# Nanobody variants against a Veillonella DUF3343 protein

The target is a DUF3343 domain-containing protein from Veillonella.

Target sequence: MDTLIMFTSYYFATKAETLFKEKGLVMKLIPTPPQLHHACGLCILLKRVDLGRALGYMRDNGISHSGVYSYGGSAKDCVKLSADELFGESLRG

Starting nanobody, numbered sequentially like the target: QLQLQESGPGLVKPSETLSLTCTVSGGSIYGILFTWGWIRQPPGKGLEWIGHIYVGGFTKYEPSLENRVTISVDTSKNQFSLKLSSVTAADTAVYYCARKNVLTRRRHRGQGTLVTVSS

Predicted structure:
Amino acid sequence: MDTLIMFTSYYFATKAETLFKEKGLVMKLIPTPPQLHHACGLCILLKRVDLGRALGYMRDNGISHSGVYSYGGSAKDCVKLSADELFGESLRG
Amino acid sequence: QLQLQESGPGLVKPSETLSLTCTVSGGSIYGILFTWGWIRQPPGKGLEWIGHIYVGGFTKYEPSLENRVTISVDTSKNQFSLKLSSVTAADTAVYYCARKNVLTRRRHRGQGTLVTVSS
């Protein structure tokens, strides 16, 4: 698992966890890494290949997020993902 | 510019497998926030969703077709494909490949290709 979804509230974080469990999506609800500035202390850790499915489910169910990050196994390795990284690296040439 | 192009046989015999390929140009099939799907329009009818795939391999199919359909991605060729087995005349349609953005729900559709199921 190498991808974090951050939330603006505990409500959205726990609603997303419940939804993902119902959909059979493998993830963990974890404390937000301390290096990230946030309004909510919970985020969801999942595999990068599942991110499109996860965000699609959230979109369909009115669940908002406050950003998506790479996760290297420590708080120091969290990097916010850009639109180019999310939509395909080969689009940049 | 992103372009999707369907290719494959225009004529398929009953009971055989319909096989189509969608070639993606002007964009990458590696984009994880897209679904790659197939839709069809039988003569005189509306559009029917067949199914879609994420680049990670997760698929979802129209329930009535689920036992006959396979959608797959070949990332090395920037392509995805449709196989529909055991075809009948009811499978005669214009087939379209499509990319859908999971955040905006915007679709980009190919021009379509007619597949006729006939002896």

Every structure and outcome here comes from computational prediction, with nothing measured in an assay.

## Variant 1

All told, p.Gly26Lys/p.Phe34Met/p.Leu103Tyr is predicted to bind more weakly than the starting template. In that template, CDR1 Phe34 rests against target Phe87, while CDR3 Leu103 meets target Leu55 and hydrogen-bonds through its backbone to target Arg59. Binder Gly26 has no steady partner. The variant cannot be placed reliably, so disturbed hydrophobic packing is only a possible cause.

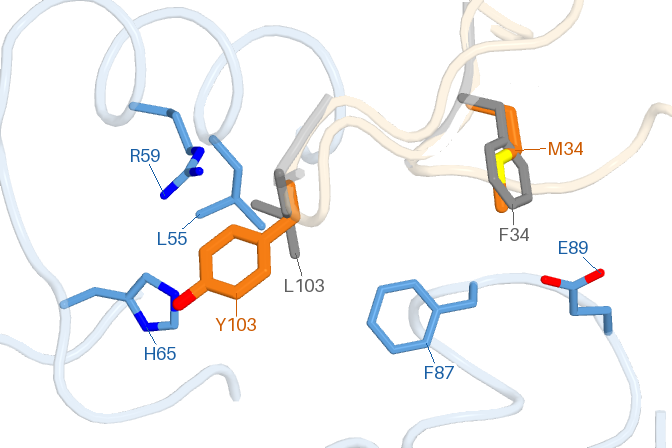
p.Leu103Tyr/p.Phe34Met, with old side chains gray, new ones orange, and target residues including Leu55, Arg59 and Phe87 blue. Only one of the repeated predictions is pictured each time, with dashes for its possible hydrogen bonds; only those that persist from model to model count as bonds in the text.

## Variant 2

The computed binding call for p.Phe34Val/p.Phe58Tyr is essentially no change, so the template stays. The smaller Val34 still reaches target Phe87, and CDR2 Tyr58 stays against target Arg53 while adding a hydrogen bond to target Tyr57. Binder Arg99 gains a bond to the target Phe87 backbone, but binder Val102 leaves target Gly52 and Gly56. These changes may cancel.

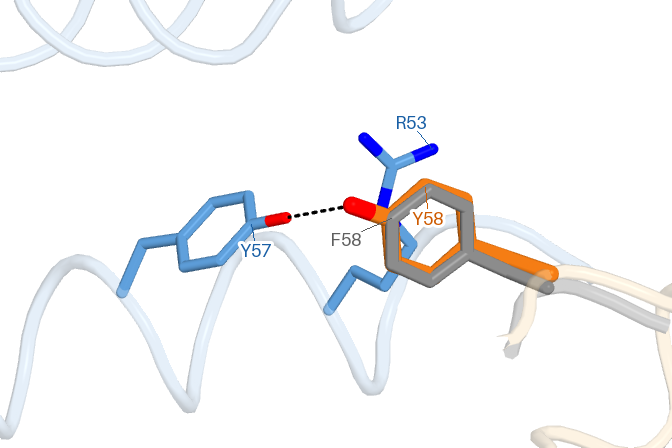
p.Phe58Tyr beside target Arg53 and Tyr57.

## Variant 3

The p.Ile32Leu/p.Leu33Trp variant is expected to bind far worse. Both original CDR1 residues touch target Leu51 and Leu86, with Ile32 also reaching target Arg48, and Leu33 target Leu55 and Phe87. No dependable complex emerges. Tryptophan may be too bulky for this hydrophobic patch, though its effect is not isolated.

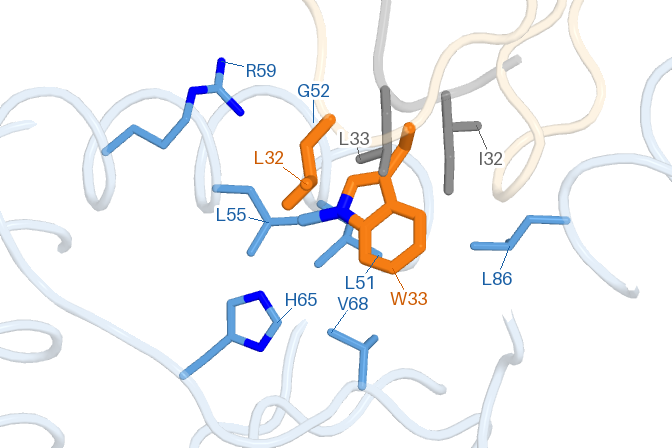
p.Leu33Trp/p.Ile32Leu near target Leu51, Leu55 and Leu86.

## Variant 4

In silico, p.Phe34Tyr/p.Phe58Tyr/p.Val102Leu should lower affinity sharply. The template's two phenylalanines contact target Phe87 and Arg53, and its Val102 lies against target Gly52 and Gly56. Glycines let a neighbour approach a helix closely, so a longer leucine might crowd it, but the new geometry is uncertain.

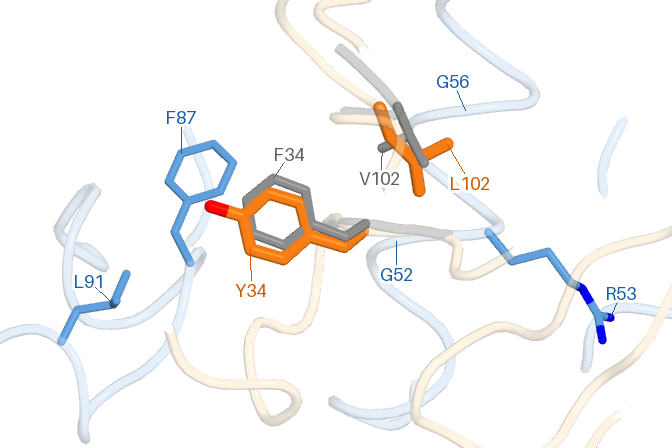
p.Val102Leu/p.Phe34Tyr laid onto the template's pose, with target Gly52, Gly56 and Phe87.

## Variant 5

After p.Gly31Asp/p.Asn101Ser/p.Arg105Glu, the binder is predicted to bind much more loosely, with no trustworthy placement. Binder Gly31 and Asn101 only graze target Phe87, whereas CDR3 Arg105 forms a salt bridge with target Asp60 despite the nearby positive target Arg59. Glutamate could turn that bridge into repulsion.

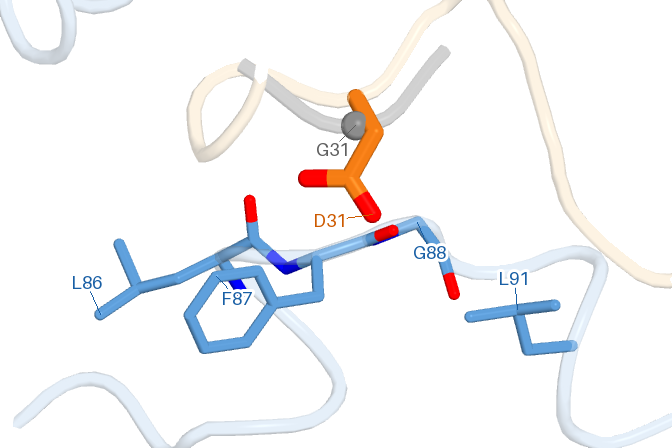
p.Gly31Asp laid onto the template's pose, with target Leu86, Phe87 and Gly88.

## Variant 6

Should p.Gly27Leu/p.Ser28Lys/p.Phe58Val be adopted, the target is expected to be held more weakly. Binder Gly27 makes no lasting contact, and binder Ser28 brushes target Phe87 and Gly88. Valine may fall short of target Arg53, which the Phe58 ring covers, although the model is too uncertain to show this.

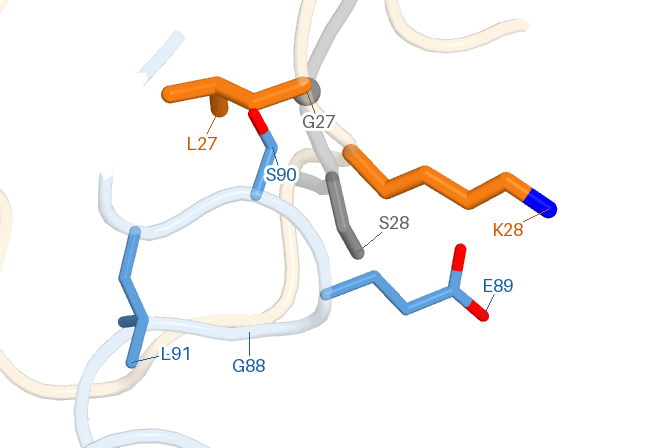
p.Ser28Lys/p.Gly27Leu near target Gly88, Glu89 and Ser90.

## Variant 7

Overall, p.Gly31Met/p.Phe34Tyr/p.Asn101Met is modelled as binding much like the template and is not carried forward. Tyr34 keeps the contact with target Phe87, and Met101 adds its own. Meanwhile, binder Ile32 loses its packing and backbone bond with target Leu86, and binder Val102 leaves target Gly56, plausibly offsetting the addition.

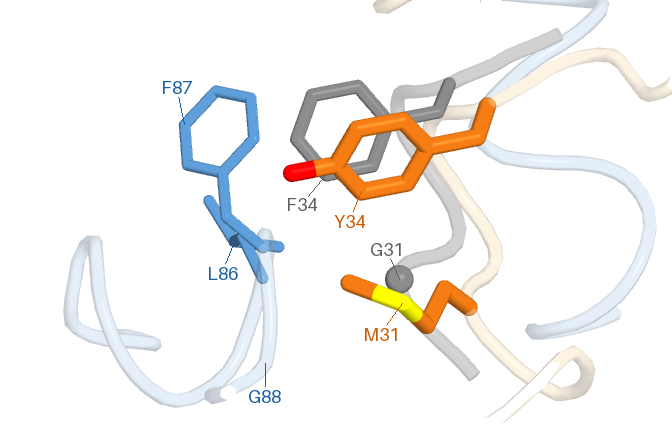
p.Phe34Tyr/p.Gly31Met beside target Leu86, Phe87 and Gly88.

## Variant 8

The predicted binding call for p.Phe34Val/p.Phe58Tyr/p.Lys100Glu is a large gain, and this becomes the template. Val34 and Tyr58 retain target Phe87 and Arg53, respectively. Binder Ile32 and Arg99 gain hydrogen bonds to the backbones of target Glu85 and Phe87, while packing lapses between Ile32 and target Leu86, and between binder Val102 and target Gly52 and Gly56.

Only p.Lys100Glu separates this from variant 2, so it earns the credit in this background. Yet neither residue at this CDR3 position steadily touches the target. The charge reversal may suit the arginine-rich target surface at a distance, or help shape the loop.

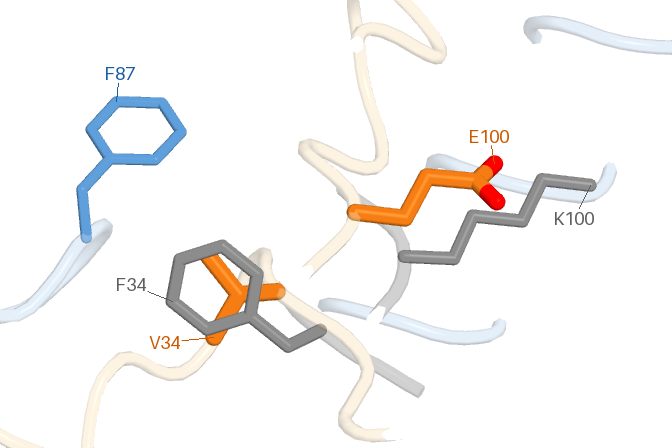
p.Phe34Val/p.Lys100Glu with target Phe87.

## Variant 9

The p.Gly31Asn/p.Tyr54His/p.Arg105His variant is predicted to bind far worse than the new template. There, binder Gly31 skims target residues 85 to 88, CDR2 Tyr54 covers target Gly52 and Arg53 and bonds to the former's backbone, and binder Arg105 pairs with target Asp60. Shorter, mostly neutral histidines may serve neither of those last two roles, though the variant's contacts are unresolved.

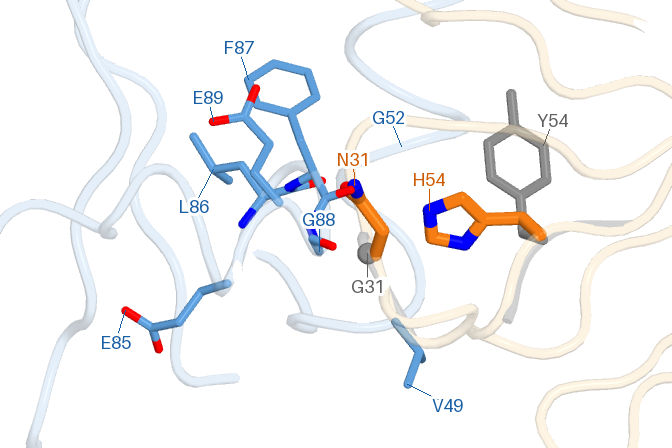
p.Tyr54His/p.Gly31Asn laid onto the template's pose, with target Gly52, Glu85 and Phe87.

## Variant 10

In silico, p.Tyr30Glu/p.Leu33Ile should lower affinity greatly. Ile33 keeps most of leucine's contacts but trades target Leu55 for target Gly52, suggesting that side-chain branching matters. Glu30, like the tyrosine, only grazes target Glu85, but now brings a like charge near it. Either replacement could be responsible.

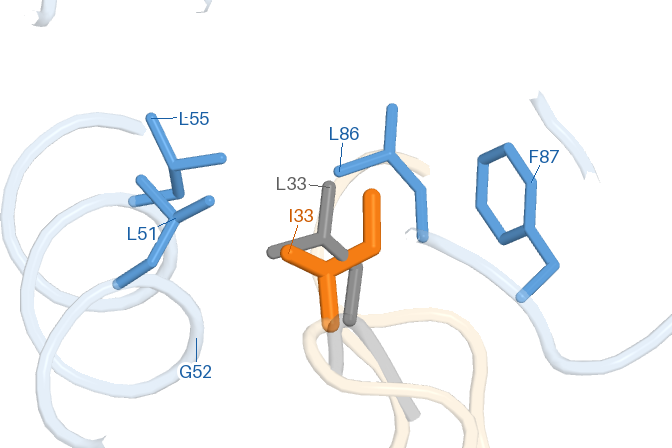
p.Leu33Ile among target Leu51, Gly52, Leu55, Leu86 and Phe87.

## Variant 11

After p.Tyr30Ser/p.Val34Tyr, computed binding is much looser. The template's Tyr30 has only a glancing contact with target Glu85, and its Val34 sits against target Phe87. No reliable arrangement is found, and since Tyr34 is tolerated in variant 7, bulk alone is an incomplete explanation.

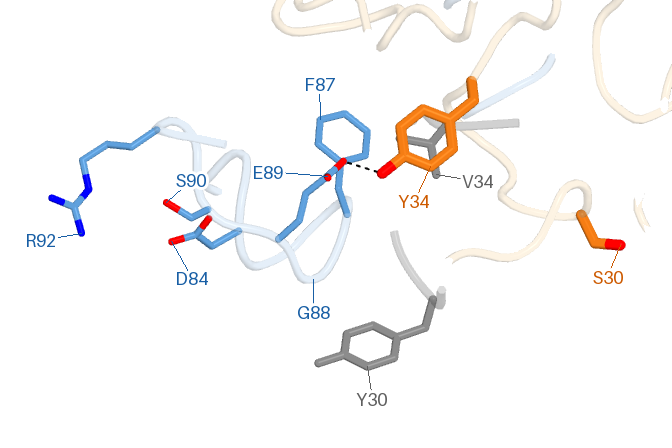
p.Val34Tyr/p.Tyr30Ser near target Asp84, Phe87 and Gly88.

## Variant 12

Should p.Gly31Ser/p.Val34Tyr be adopted, the predicted hold on the target is far weaker. Both binder positions border target Phe87, glycine lightly and valine directly. Enlarging them together might crowd this spot, but no credible pose is available to check.

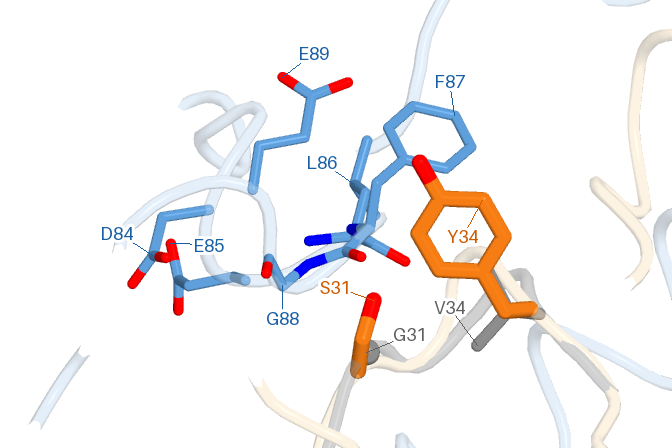
p.Gly31Ser/p.Val34Tyr laid onto the template's pose, with target Glu85, Leu86 and Phe87.

## Variant 13

All told, p.Tyr30Asn/p.Gly31Ser is expected to bind much more weakly. Ser31 gains packing on target Phe87 and a hydrogen bond to its backbone, while Asn30 loses touch with target Glu85. Backbone bonds vanish between binder Ser28 and target Gly88, and between binder Ile32 and target Glu85. The local gain may come at the expense of CDR1's wider fit.

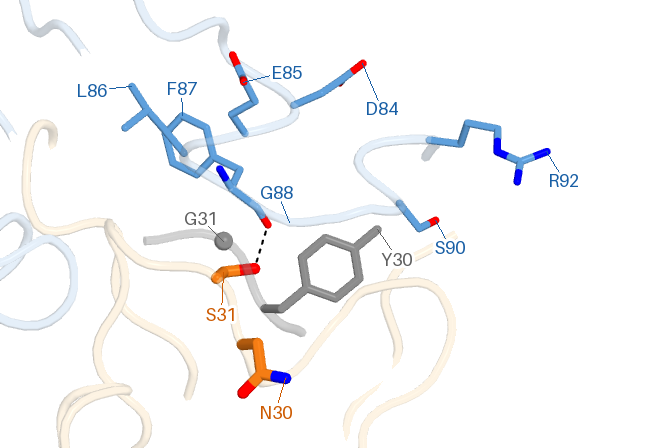
p.Gly31Ser/p.Tyr30Asn near target Glu85, Phe87 and Gly88.

## Variant 14

The modelled binding call for p.Tyr30Ser/p.Gly31Ser/p.Arg105Gly is a large loss, with the binder's position left uncertain. Besides altering two light CDR1 contacts around target Glu85, it removes the side chain that pairs with target Asp60. Glycine may also make CDR3 floppier.

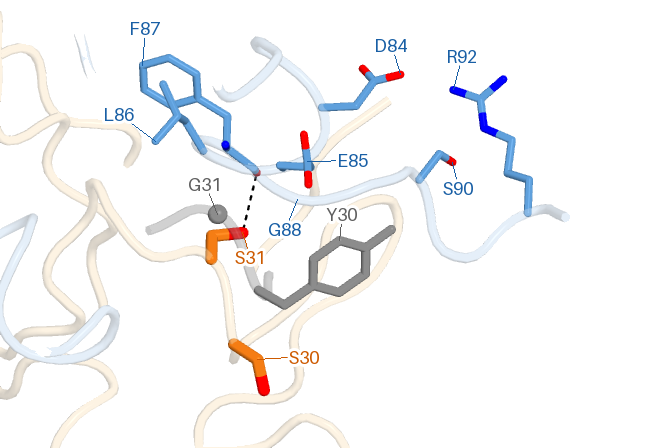
p.Gly31Ser/p.Tyr30Ser near target Glu85, Leu86 and Phe87.

## Variant 15

The p.Ile32Thr/p.Val34Leu/p.Tyr58Phe variant is predicted to bind far worse. Thr32 still touches target Arg48 and makes backbone bonds with target Gly52 and Leu86, but gives up target Leu51 and Glu85. Leu34 and Phe58 keep their partners, while binder Arg99 loses its bond to target Phe87. The smaller, polar threonine probably covers the hydrophobic patch poorly, though it may share the blame.

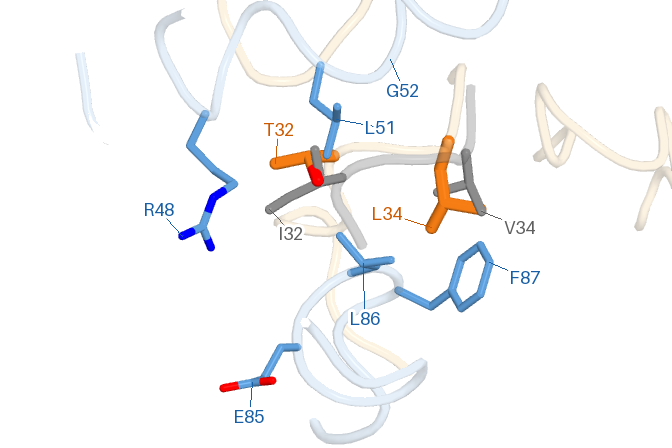
p.Ile32Thr/p.Val34Leu with target Arg48, Leu51 and Phe87.

## Variant 16

In silico, p.Tyr30Arg/p.Gly31Ala should raise affinity, and both replacements join the template. Alanine's methyl group settles against target Phe87, which glycine only brushes. Arg30 remains marginal to target Glu85 but offers a complementary charge. Together these seem to outweigh the loss of binder Ile32's backbone bond to target Glu85 and binder Val34's packing on target Phe87.

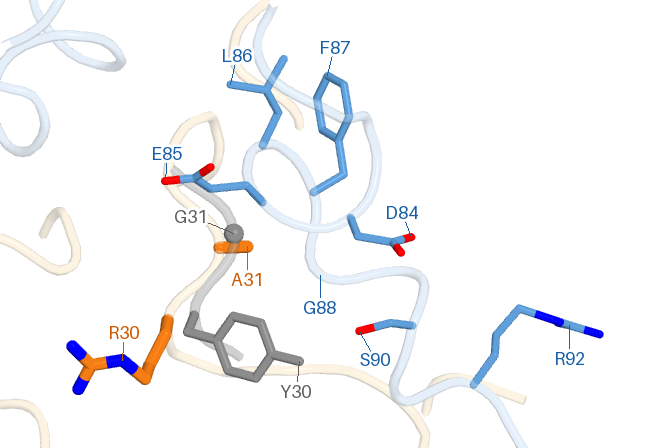
p.Gly31Ala/p.Tyr30Arg near target Asp84, Glu85 and Phe87.

## Variant 17

After p.Ala31Leu/p.Val34Tyr/p.Arg107Leu, the binder is expected to bind far more loosely. Leu31 meets target Gly88 instead of Phe87, binder position 34 stays marginal, and position 107 still lacks a steady partner. The pose shifts: binder Arg30 and Ile32 form backbone bonds with target Leu91 and Glu89, while Ile32 loses target Glu85 and Leu86, and binder Leu33 loses target Leu55. Added bulk may push CDR1 out of register.

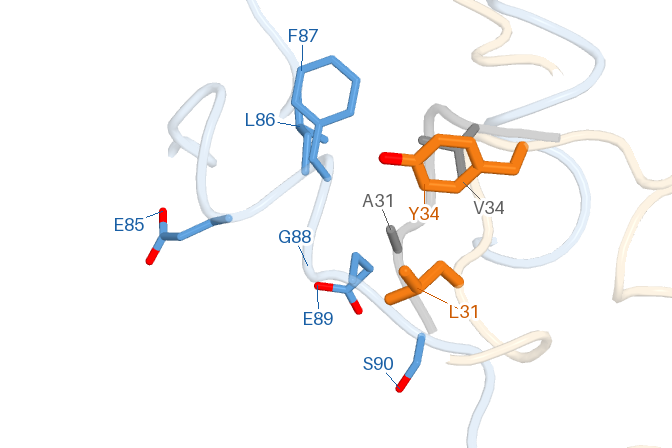
p.Ala31Leu/p.Val34Tyr near target Phe87, Gly88 and Glu89.

## Variant 18

Should p.Tyr58Glu/p.Val102Trp/p.Leu103Glu be adopted, the target is predicted to be held far more weakly. The template's Tyr58 engages target Arg53 and Tyr57, its Val102 and Leu103 share target Leu55, and Leu103 also reaches target Phe87. A large ring and a carboxylate probably suit that nonpolar patch badly, although no convincing complex results.

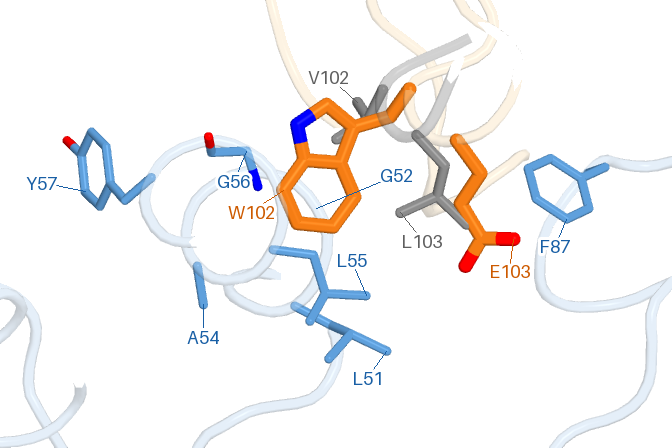
p.Val102Trp/p.Leu103Glu laid onto the template's pose, with target Gly52, Leu55 and Phe87.

## Variant 19

Taken together, p.Gly26Leu/p.Ile32His/p.Arg105Met is computed to bind much more weakly, without a well-defined pose. Binder Gly26 lies outside the interface, but histidine replaces an aliphatic contact with target Arg48, Leu51 and Glu85, and methionine cannot form the salt bridge to target Asp60. Either could account for the drop.

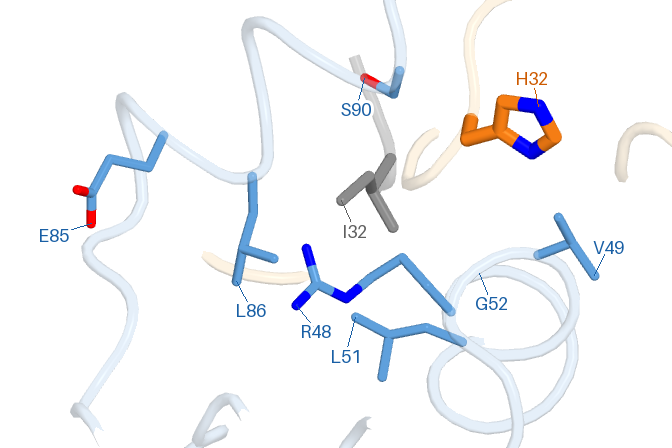
p.Ile32His among target Arg48, Leu51, Glu85 and Leu86.

## What the predictions favor

The best design is variant 16, carrying p.Tyr30Arg/p.Gly31Ala/p.Phe34Val/p.Phe58Tyr/p.Lys100Glu. It ranks far above the start, and its predicted interface is moderately confident.

Final sequence: QLQLQESGPGLVKPSETLSLTCTVSGGSIRAILVTWGWIRQPPGKGLEWIGHIYVGGYTKYEPSLENRVTISVDTSKNQFSLKLSSVTAADTAVYYCARENVLTRRRHRGQGTLVTVSS

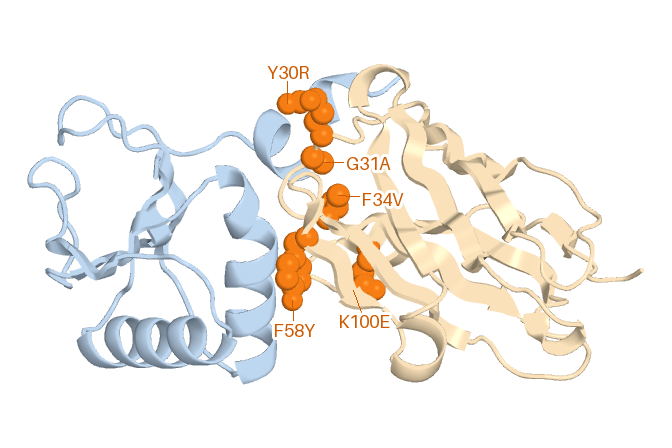
The final complex, with the target pale blue, the binder pale orange, and side chains that differ from the start as orange spheres.

The predictions favor aliphatic side chains over target Leu51, Leu55, Leu86 and Phe87, supplied by binder Ile32, Leu33, Val102 and Leu103, with backbone bonds from CDR1 to target Leu86. Binder Ala31, Arg99 and Asn101 further engage target Phe87. Aromatic rings at binder positions 54 and 58 cover target Arg53, and binder Arg105 pairs with target Asp60. Glutamate is favored over lysine at binder position 100 despite making no steady contact, and Arg30 is favored together with Ala31.

The predictions disfavor variants that reshape binder positions 32 or 33, enlarge 102, replace Leu103 or Arg105, or put a polar residue at 31. Binder Tyr34 never features in an improvement. Because these replacements all come in combinations, each warning is a pattern rather than an isolated effect.